The binder covers a mostly helical surface of a chorismate mutase domain-containing protein from unclassified Candidatus Peregrinibacteria, including a short loop between helices. The target sequence, which may be a single domain of that protein, is: MMIDDLRGQIDVLDKKILSLLKERFVIAQQIGDLKKGNDLPVVDEDREALILKKLAEVSIKEGLNPDFVCSVYELIFKESRRLQC

The binder is an antibody Fv whose heavy and light chains start as: VH: QVQLVQSGAEVKKPGSSVKVSCKASGGDLYRQAIGWVRQAPGQGLEWVGSVSAMIREQNYARKFQGRVTITADKSSNIAYMELTSLRFEDTAVYYCARIEVYTQFSRRGLFSQYLAVWGQGTTVTVSS VL: QSALTQPPSASGSPGQSVTISCTGTYNDVKNYNYVSWYQQHAGKVPKLMIFEVNKRASGVPDRFSGSKSGNTASLTVSGLQAEDEADYYCSSGGEKLYVSVFGGGTKLTVL

In silico complex, binder last:
Amino acid sequence: MMIDDLRGQIDVLDKKILSLLKERFVIAQQIGDLKKGNDLPVVDEDREALILKKLAEVSIKEGLNPDFVCSVYELIFKESRRLQC
Amino acid sequence: QVQLVQSGAEVKKPGSSVKVSCKASGGDLYRQAIGWVRQAPGQGLEWVGSVSAMIREQNYARKFQGRVTITADKSSNIAYMELTSLRFEDTAVYYCARIEVYTQFSRRGLFSQYLAVWGQGTTVTVSS
Amino acid sequence: QSALTQPPSASGSPGQSVTISCTGTYNDVKNYNYVSWYQQHAGKVPKLMIFEVNKRASGVPDRFSGSKSGNTASLTVSGLQAEDEADYYCSSGGEKLYVSVFGGGTKLTVL
């Protein structure tokens, strides 16, 4: 019963995470559409590196592992690039 | 299991340069910061510097600033340490190691780091 | 020169306990910097023994333990065995991400 309650709380959080990922990918697609209209490159490695550096710093402040958080965002960036093509 | 395999021994003259490679096998170098540590004969371990390909950041110990360049190549999964203007006291075994970061939710703003996985070492001898 | 100070040597007889100290600056050990300990046998690669002050790395026997008091971290080897004869290094790396410093090392002799 107690473990099942905690698993239920995780299920709620997982739905919120998926919703936020969808919102982020919708915005990424909108950015991709604007890049095509302005002849801008899809990949912006300098911006991605800046975001990752900031996320490493924020991760430490929140007690999260910066290597893990950056790895998650690398996957998010990979999918965002695919959606912008 | 991640392993780090380094390039072979080097014999160099004073004033020249050396470039040591460190290849990760069984893992992805891109997602890990790589540290470099050296050990002169009969001496202790000495921090040289590090690279994170993910956040595009290098750190060098003050002693080596201006003489060392540490890089990582994501496509080949190899990190490099290059030391220039070699001196006799640069004779040492040079190790690469994977940097692991440890954090806890309850200790916000705090972290620790340690070197869990080490390469086998590369002997660099500076001799005339 | 290292910011972490270790005694250059330590010794003990088989079965006894030996403690190796690592004393640092206020920021390296006392406040939020956590030390790790490495064992190096002659001619071998260093091996992580203890991280986060007192956590044993995988495969490290429980006769190796770590502690911290004030500005000093300690590695204790109990039930000393011949194979424990090695050099031991402390390291700290909590001030800046991806930056570390080592102590000068301690040569442990088993008598």

Every structure and binding effect described here comes from computation, and none has been measured. Numbering is sequential along each chain. Each variant is made from, and compared with, the incumbent, meaning the best design so far.

What happens when heavy T103Y and heavy R108N are made together in CDR-H3?

Predicted binding is much weaker. In the starting design, heavy T103 rests against target L64 and N65 and hydrogen-bonds to the latter's backbone, while heavy R108 forms a salt bridge with target E62. Tyrosine may be too bulky here, and asparagine lacks the charge, but the variant cannot be placed reliably enough to check either idea.

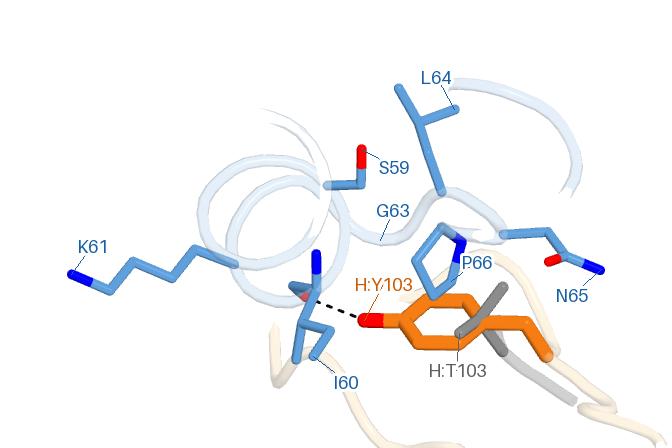
Heavy T103Y is shown near target L64, N65 and P66, with the old side chain gray, the new one orange and target residues blue. Each close-up shows one of several predicted models, with close polar atoms joined by dashes; some don't hold up in repeat predictions, and the text doesn't count them.

How do two conservative replacements, heavy R108K and light Y98F, fare?

They weaken predicted binding sharply, and no trustworthy model of the complex emerges. Phenylalanine lacks the hydroxyl that lets light Y98, in CDR-L3, hydrogen-bond to target D67. Lysine keeps the charge of heavy R108 but may not reproduce its bonds to target E62 and the target K61 backbone.

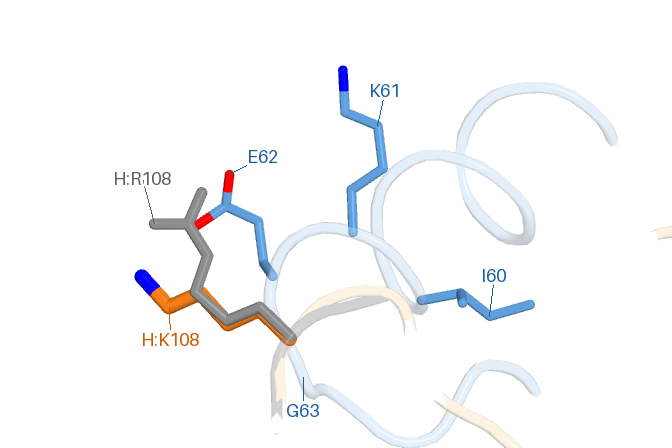
Heavy R108K appears beside target I60, K61, E62 and G63.

What does heavy V101T do alone?

It makes predicted binding weaker. This CDR-H3 threonine keeps valine's backbone hydrogen bond to target N65 and adds bonds to target N65 and D67, but stops packing against target P66. Elsewhere, heavy E57 loses its salt bridge to target K53 and heavy T103 its bond to the target backbone, which may outweigh the gains.

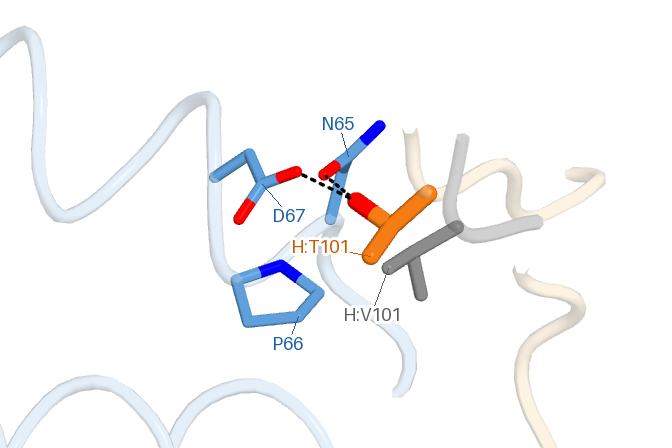
Heavy V101T is drawn with target N65, P66 and D67.

What comes of pairing heavy R56N with light L97A?

Predicted binding becomes far weaker, with no dependable pose. Heavy R56, in CDR-H2, forms salt bridges with target E45 and D46, and light L97 lies against target I60 and P66. A neutral asparagine and a small alanine would plausibly give up both the charge pairing and the hydrophobic contact.

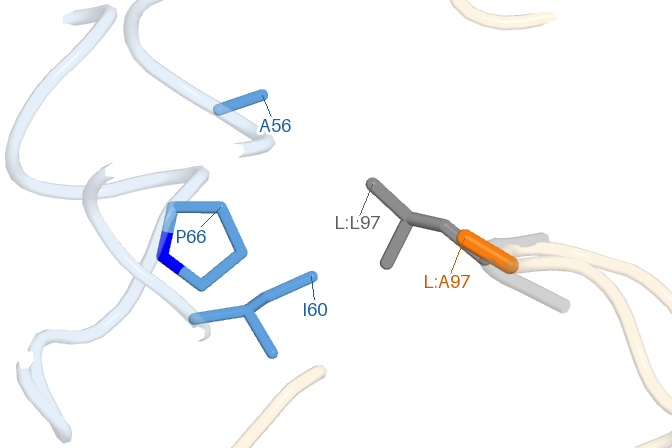
Light L97A is overlaid on the incumbent's pose near target A56, I60 and P66.

How does the design respond to heavy R31K with heavy T103P?

The pair is predicted to bind much more weakly, and its placement is uncertain. Heavy R31, in CDR-H1, only grazes target S71 and L75. Proline removes the hydroxyl of heavy T103 and constrains the backbone next to the target loop, making it the likelier cause, though the effects are not separated.

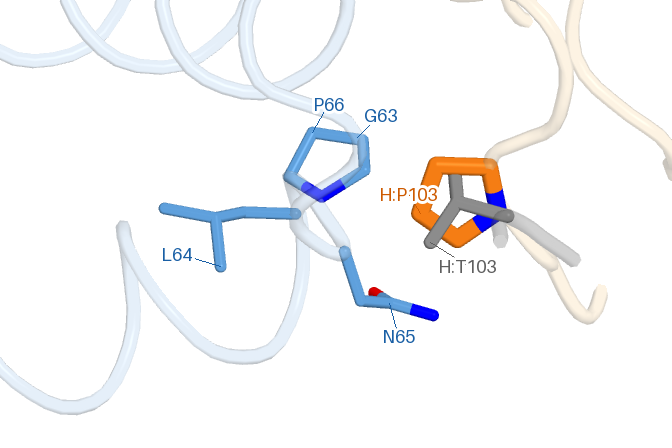
Heavy T103P is superimposed on the incumbent's pose beside target G63 through P66.

What about heavy M54I together with heavy V101A?

Predicted binding falls a long way. Heavy M54, in CDR-H2, touches target C70, and heavy V101 touches target P66. Branching one side chain and shortening the other could spoil those fits, but there is no reliable structure to confirm it.

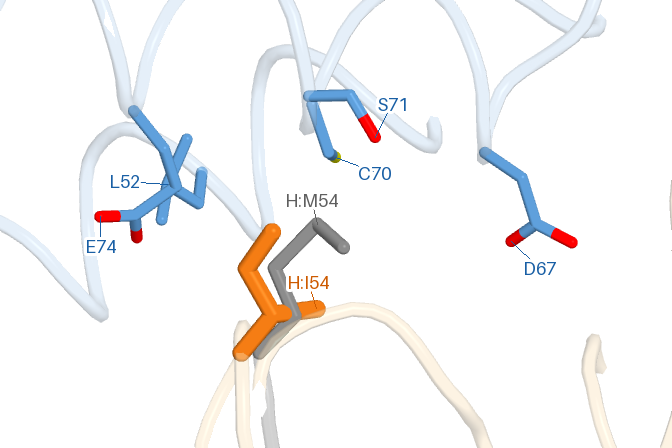
Heavy M54I is shown among target L52, D67, C70, S71 and E74.

What is the effect of heavy M54R plus heavy R108P?

Predicted binding is stronger, and both replacements pass into a new incumbent. Where methionine meets only target C70, heavy R54 also reaches target L52, hydrogen-bonds to target S71 and the target D67 backbone, and forms a salt bridge with target E74. Heavy P108 still touches target E62 but gives up the old arginine's polar bonds. The contacts suggest that heavy R54 supplies the gain, although proline may help by stiffening CDR-H3.

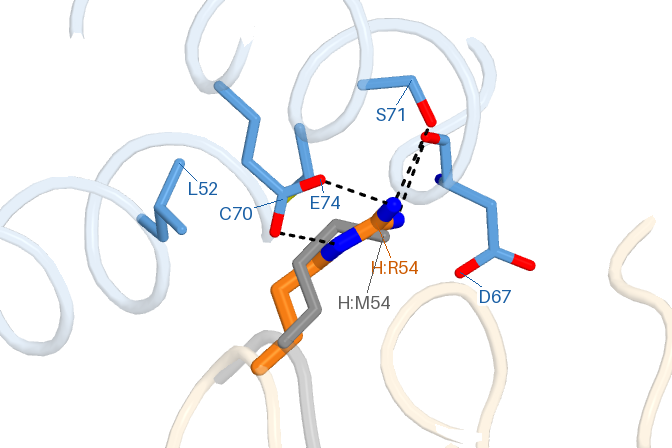
Heavy M54R appears with target L52, D67, C70, S71 and E74.

Where do heavy R54E and heavy V101N lead?

They lead to much weaker predicted binding and an unresolved pose. Glutamate would put a negative charge beside target E74, probably turning attraction into repulsion. Asparagine would set a polar group where valine meets the nonpolar ring of target P66.

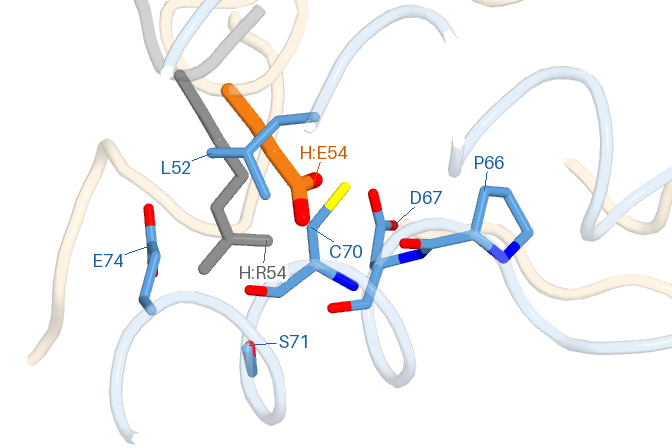
Heavy R54E is laid over the incumbent's pose near target L52, C70, S71 and E74.

What if heavy R56Y is combined with light Y98V?

Binding is predicted to be far weaker. Heavy Y56 hydrogen-bonds to target E45 and still contacts target A49, but the salt bridges to target E45 and D46 are gone. Light V98 loses the bond to target D67 and finds no lasting partner. Both replacements seem to serve these acidic residues less well.

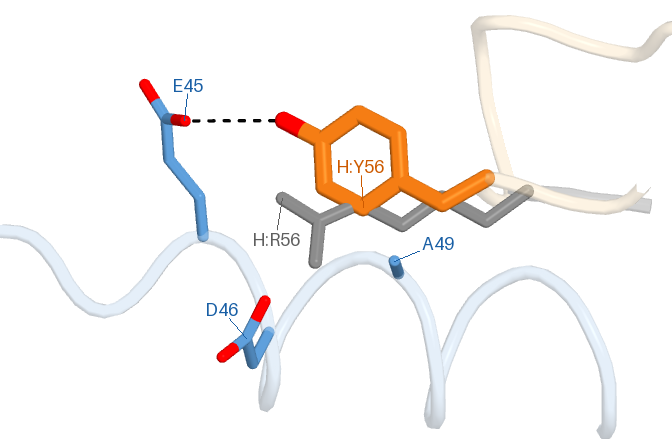
Heavy R56Y is drawn beside target E45, D46 and A49.

How does heavy V101T behave now that heavy R54 and P108 are present?

Predicted binding is essentially unchanged, so the incumbent keeps its valine. Threonine again trades packing against target P66 for hydrogen bonds to target N65 and D67. This time no contacts are lost elsewhere, which may be why the same replacement is tolerated.

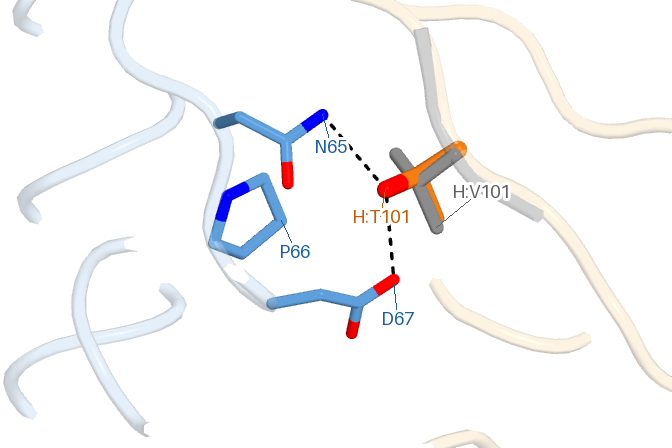
Heavy V101T is shown next to target N65, P66 and D67.

What follows from heavy R31F and heavy F111S?

Weaker predicted binding follows. Heavy position 31 is marginal to the interface with either side chain. In CDR-H3, heavy S111 still touches target I60, but offers it much less hydrophobic surface than phenylalanine does. That may explain the drop, along with heavy R54 losing its packing against target L52 and E74.

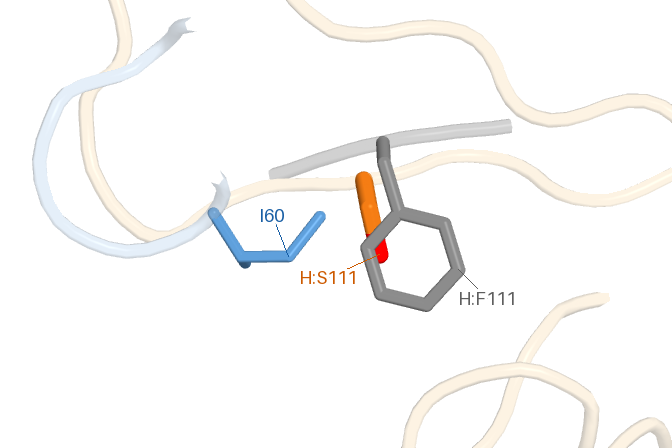
Heavy F111S appears alongside target I60.

How do heavy R54W and heavy R56G affect the design?

They leave predicted binding much weaker. Tryptophan lies against target L52 and E74 without arginine's salt bridge or hydrogen bonds, and glycine makes no persistent contact. CDR-H2 loses two positive charges facing an acidic surface, and aromatic bulk apparently cannot compensate.

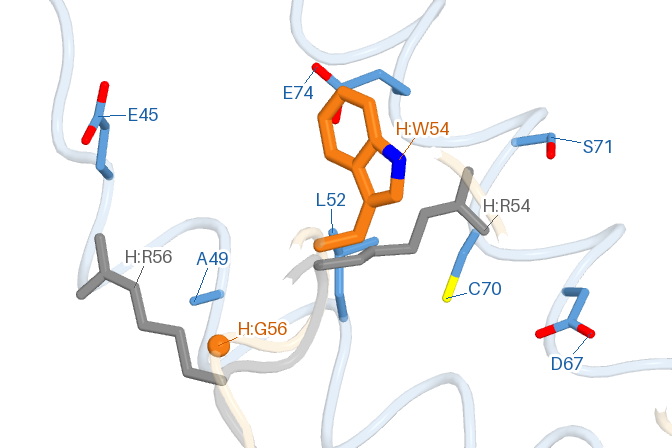
Heavy R54W and heavy R56G are shown with target residues including E45, A49, L52 and E74.

What results from heavy E57L with heavy F105I?

This variant has stronger predicted binding and becomes the incumbent. The contacts do not readily explain why. Heavy position 57 only brushes target K53 before and after, while heavy I105 loses a backbone hydrogen bond to target G63. Packing against target E74 passes from heavy R54 to heavy R31. Removing a negative charge near an acidic surface is one possible benefit.

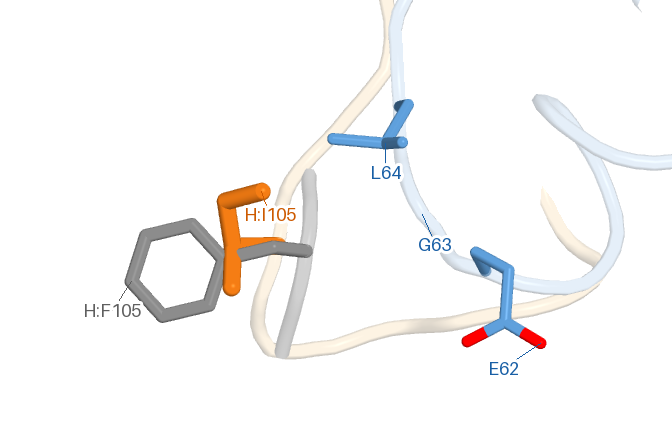
Heavy F105I is drawn near target E62, G63 and L64.

What do heavy R54K and light Y98H do together?

Predicted binding weakens. Lysine forms salt bridges with target E48 and E74, but lacks arginine's hydrogen bonds to target S71 and the target D67 backbone. Light H98 does not maintain tyrosine's bond to target D67, and heavy I55 slips off target K53. Either replacement could be responsible.

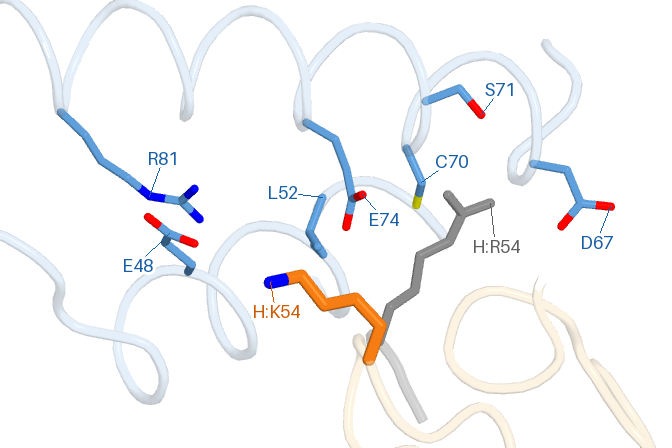
Heavy R54K is shown among target residues including E48, L52, S71 and E74.

How does heavy R54M with heavy P108G compare?

Its predicted binding is far weaker. Methionine contacts target L52 and C70 but makes none of arginine's polar bonds, and glycine only skims target E62, where proline sits against it. Lost charge pairing and a more flexible CDR-H3 may both contribute.

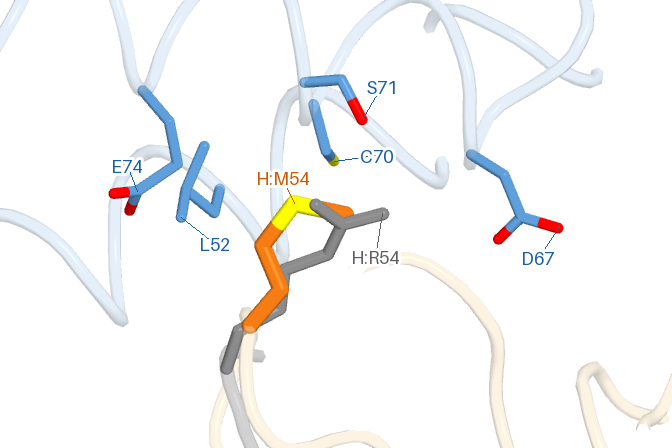
Heavy R54M appears beside target L52, D67, C70, S71 and E74.

What does the single CDR-H2 replacement heavy S52Y bring?

It brings stronger predicted binding and is carried forward. Serine has no regular contact with the target, and tyrosine only just reaches target D67 and C70, so the benefit is probably indirect. Nearby heavy R54 leaves target C70 and the target D67 backbone, packs against target E74 and gains a salt bridge to target E48. The ring may steer it between the two glutamates, even though this brings it near the positive target R81.

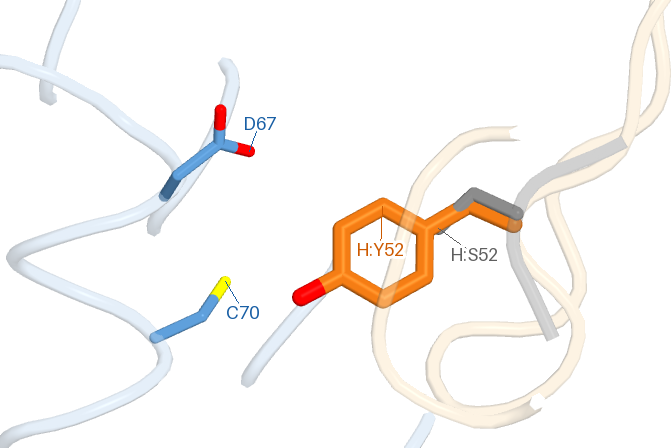
Heavy S52Y is drawn with target D67 and C70.

What happens when heavy R54K accompanies light L97D?

Predicted binding is much weaker. Lysine preserves the salt bridges to target E48 and E74 and the packing against target L52. Aspartate, however, abandons the hydrophobic patch of target A56, I60 and P66 that light L97 covers. This points to the light-chain replacement as the main cost, though it is not tested alone.

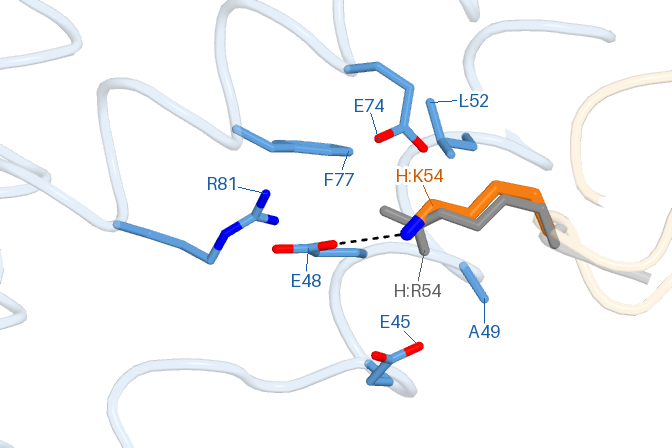
Heavy R54K is shown near target residues including E48, L52, E74 and R81.

What difference do heavy G109F and heavy L110M make?

Predicted binding stays about level, and the incumbent is retained. Heavy F109 keeps glycine's backbone hydrogen bond with target I60 and adds contact with target K61, to no evident benefit. Neither leucine nor methionine at heavy position 110 engages the target consistently.

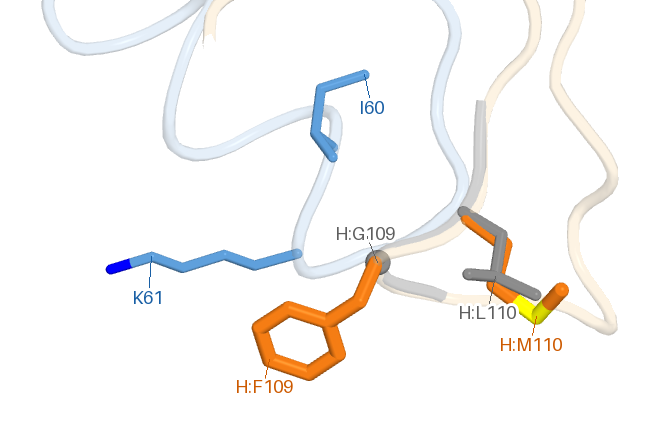
Heavy G109F and heavy L110M appear with target I60 and K61.

The best design overall carries heavy S52Y, M54R, E57L, F105I and R108P, and its predicted binding is far stronger than that of the start, with a confidently modelled interface. Its sequence is: VH: QVQLVQSGAEVKKPGSSVKVSCKASGGDLYRQAIGWVRQAPGQGLEWVGSVYARIRLQNYARKFQGRVTITADKSSNIAYMELTSLRFEDTAVYYCARIEVYTQISRPGLFSQYLAVWGQGTTVTVSS VL: QSALTQPPSASGSPGQSVTISCTGTYNDVKNYNYVSWYQQHAGKVPKLMIFEVNKRASGVPDRFSGSKSGNTASLTVSGLQAEDEADYYCSSGGEKLYVSVFGGGTKLTVL

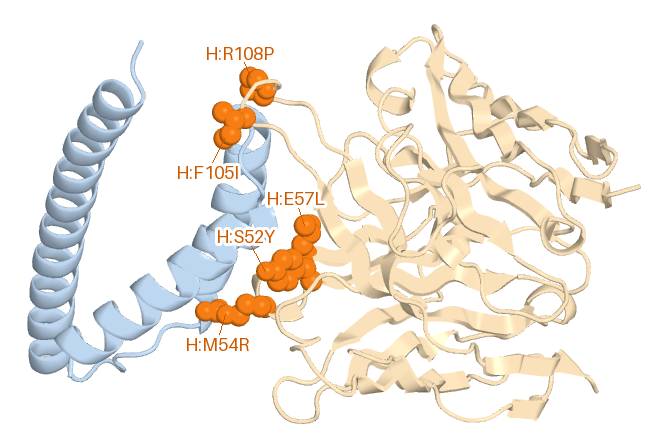
The whole final complex is shown with the target pale blue, the binder pale orange and the side chains that differ from the start as orange spheres.

What, then, does this target want from a binder?

The predictions favor positive side chains facing its acidic helices. Heavy R54 pairs with target E48 and E74, heavy R56 with target D46, heavy R31 with target E74, and the framework's heavy K74 with target E45. Tyrosine is favored at heavy position 52, perhaps because it positions heavy R54. Heavy L57 and I105 are favored as a pair, for unclear reasons.

They also favor hydrophobic cover, with heavy I55 on target L52, heavy F111 on target I60, heavy V101 on target P66 and light L97 across target A56, I60 and P66. Around the target loop, the modelled fit uses a small hydroxyl-bearing residue, heavy T103, at target N65, the backbone of heavy G109 at target I60, heavy P108 against target E62, and light Y98 bonded to target D67.

The predictions argue against neutral or acidic residues at heavy position 54, removing the charge at heavy 56, tyrosine or proline at heavy 103, small or polar residues at light 97 and heavy 111, and giving up light Y98. These cautions all come from paired replacements, so each one's share is uncertain. Extra contacts alone, as with heavy T101 or F109, need not strengthen predicted binding.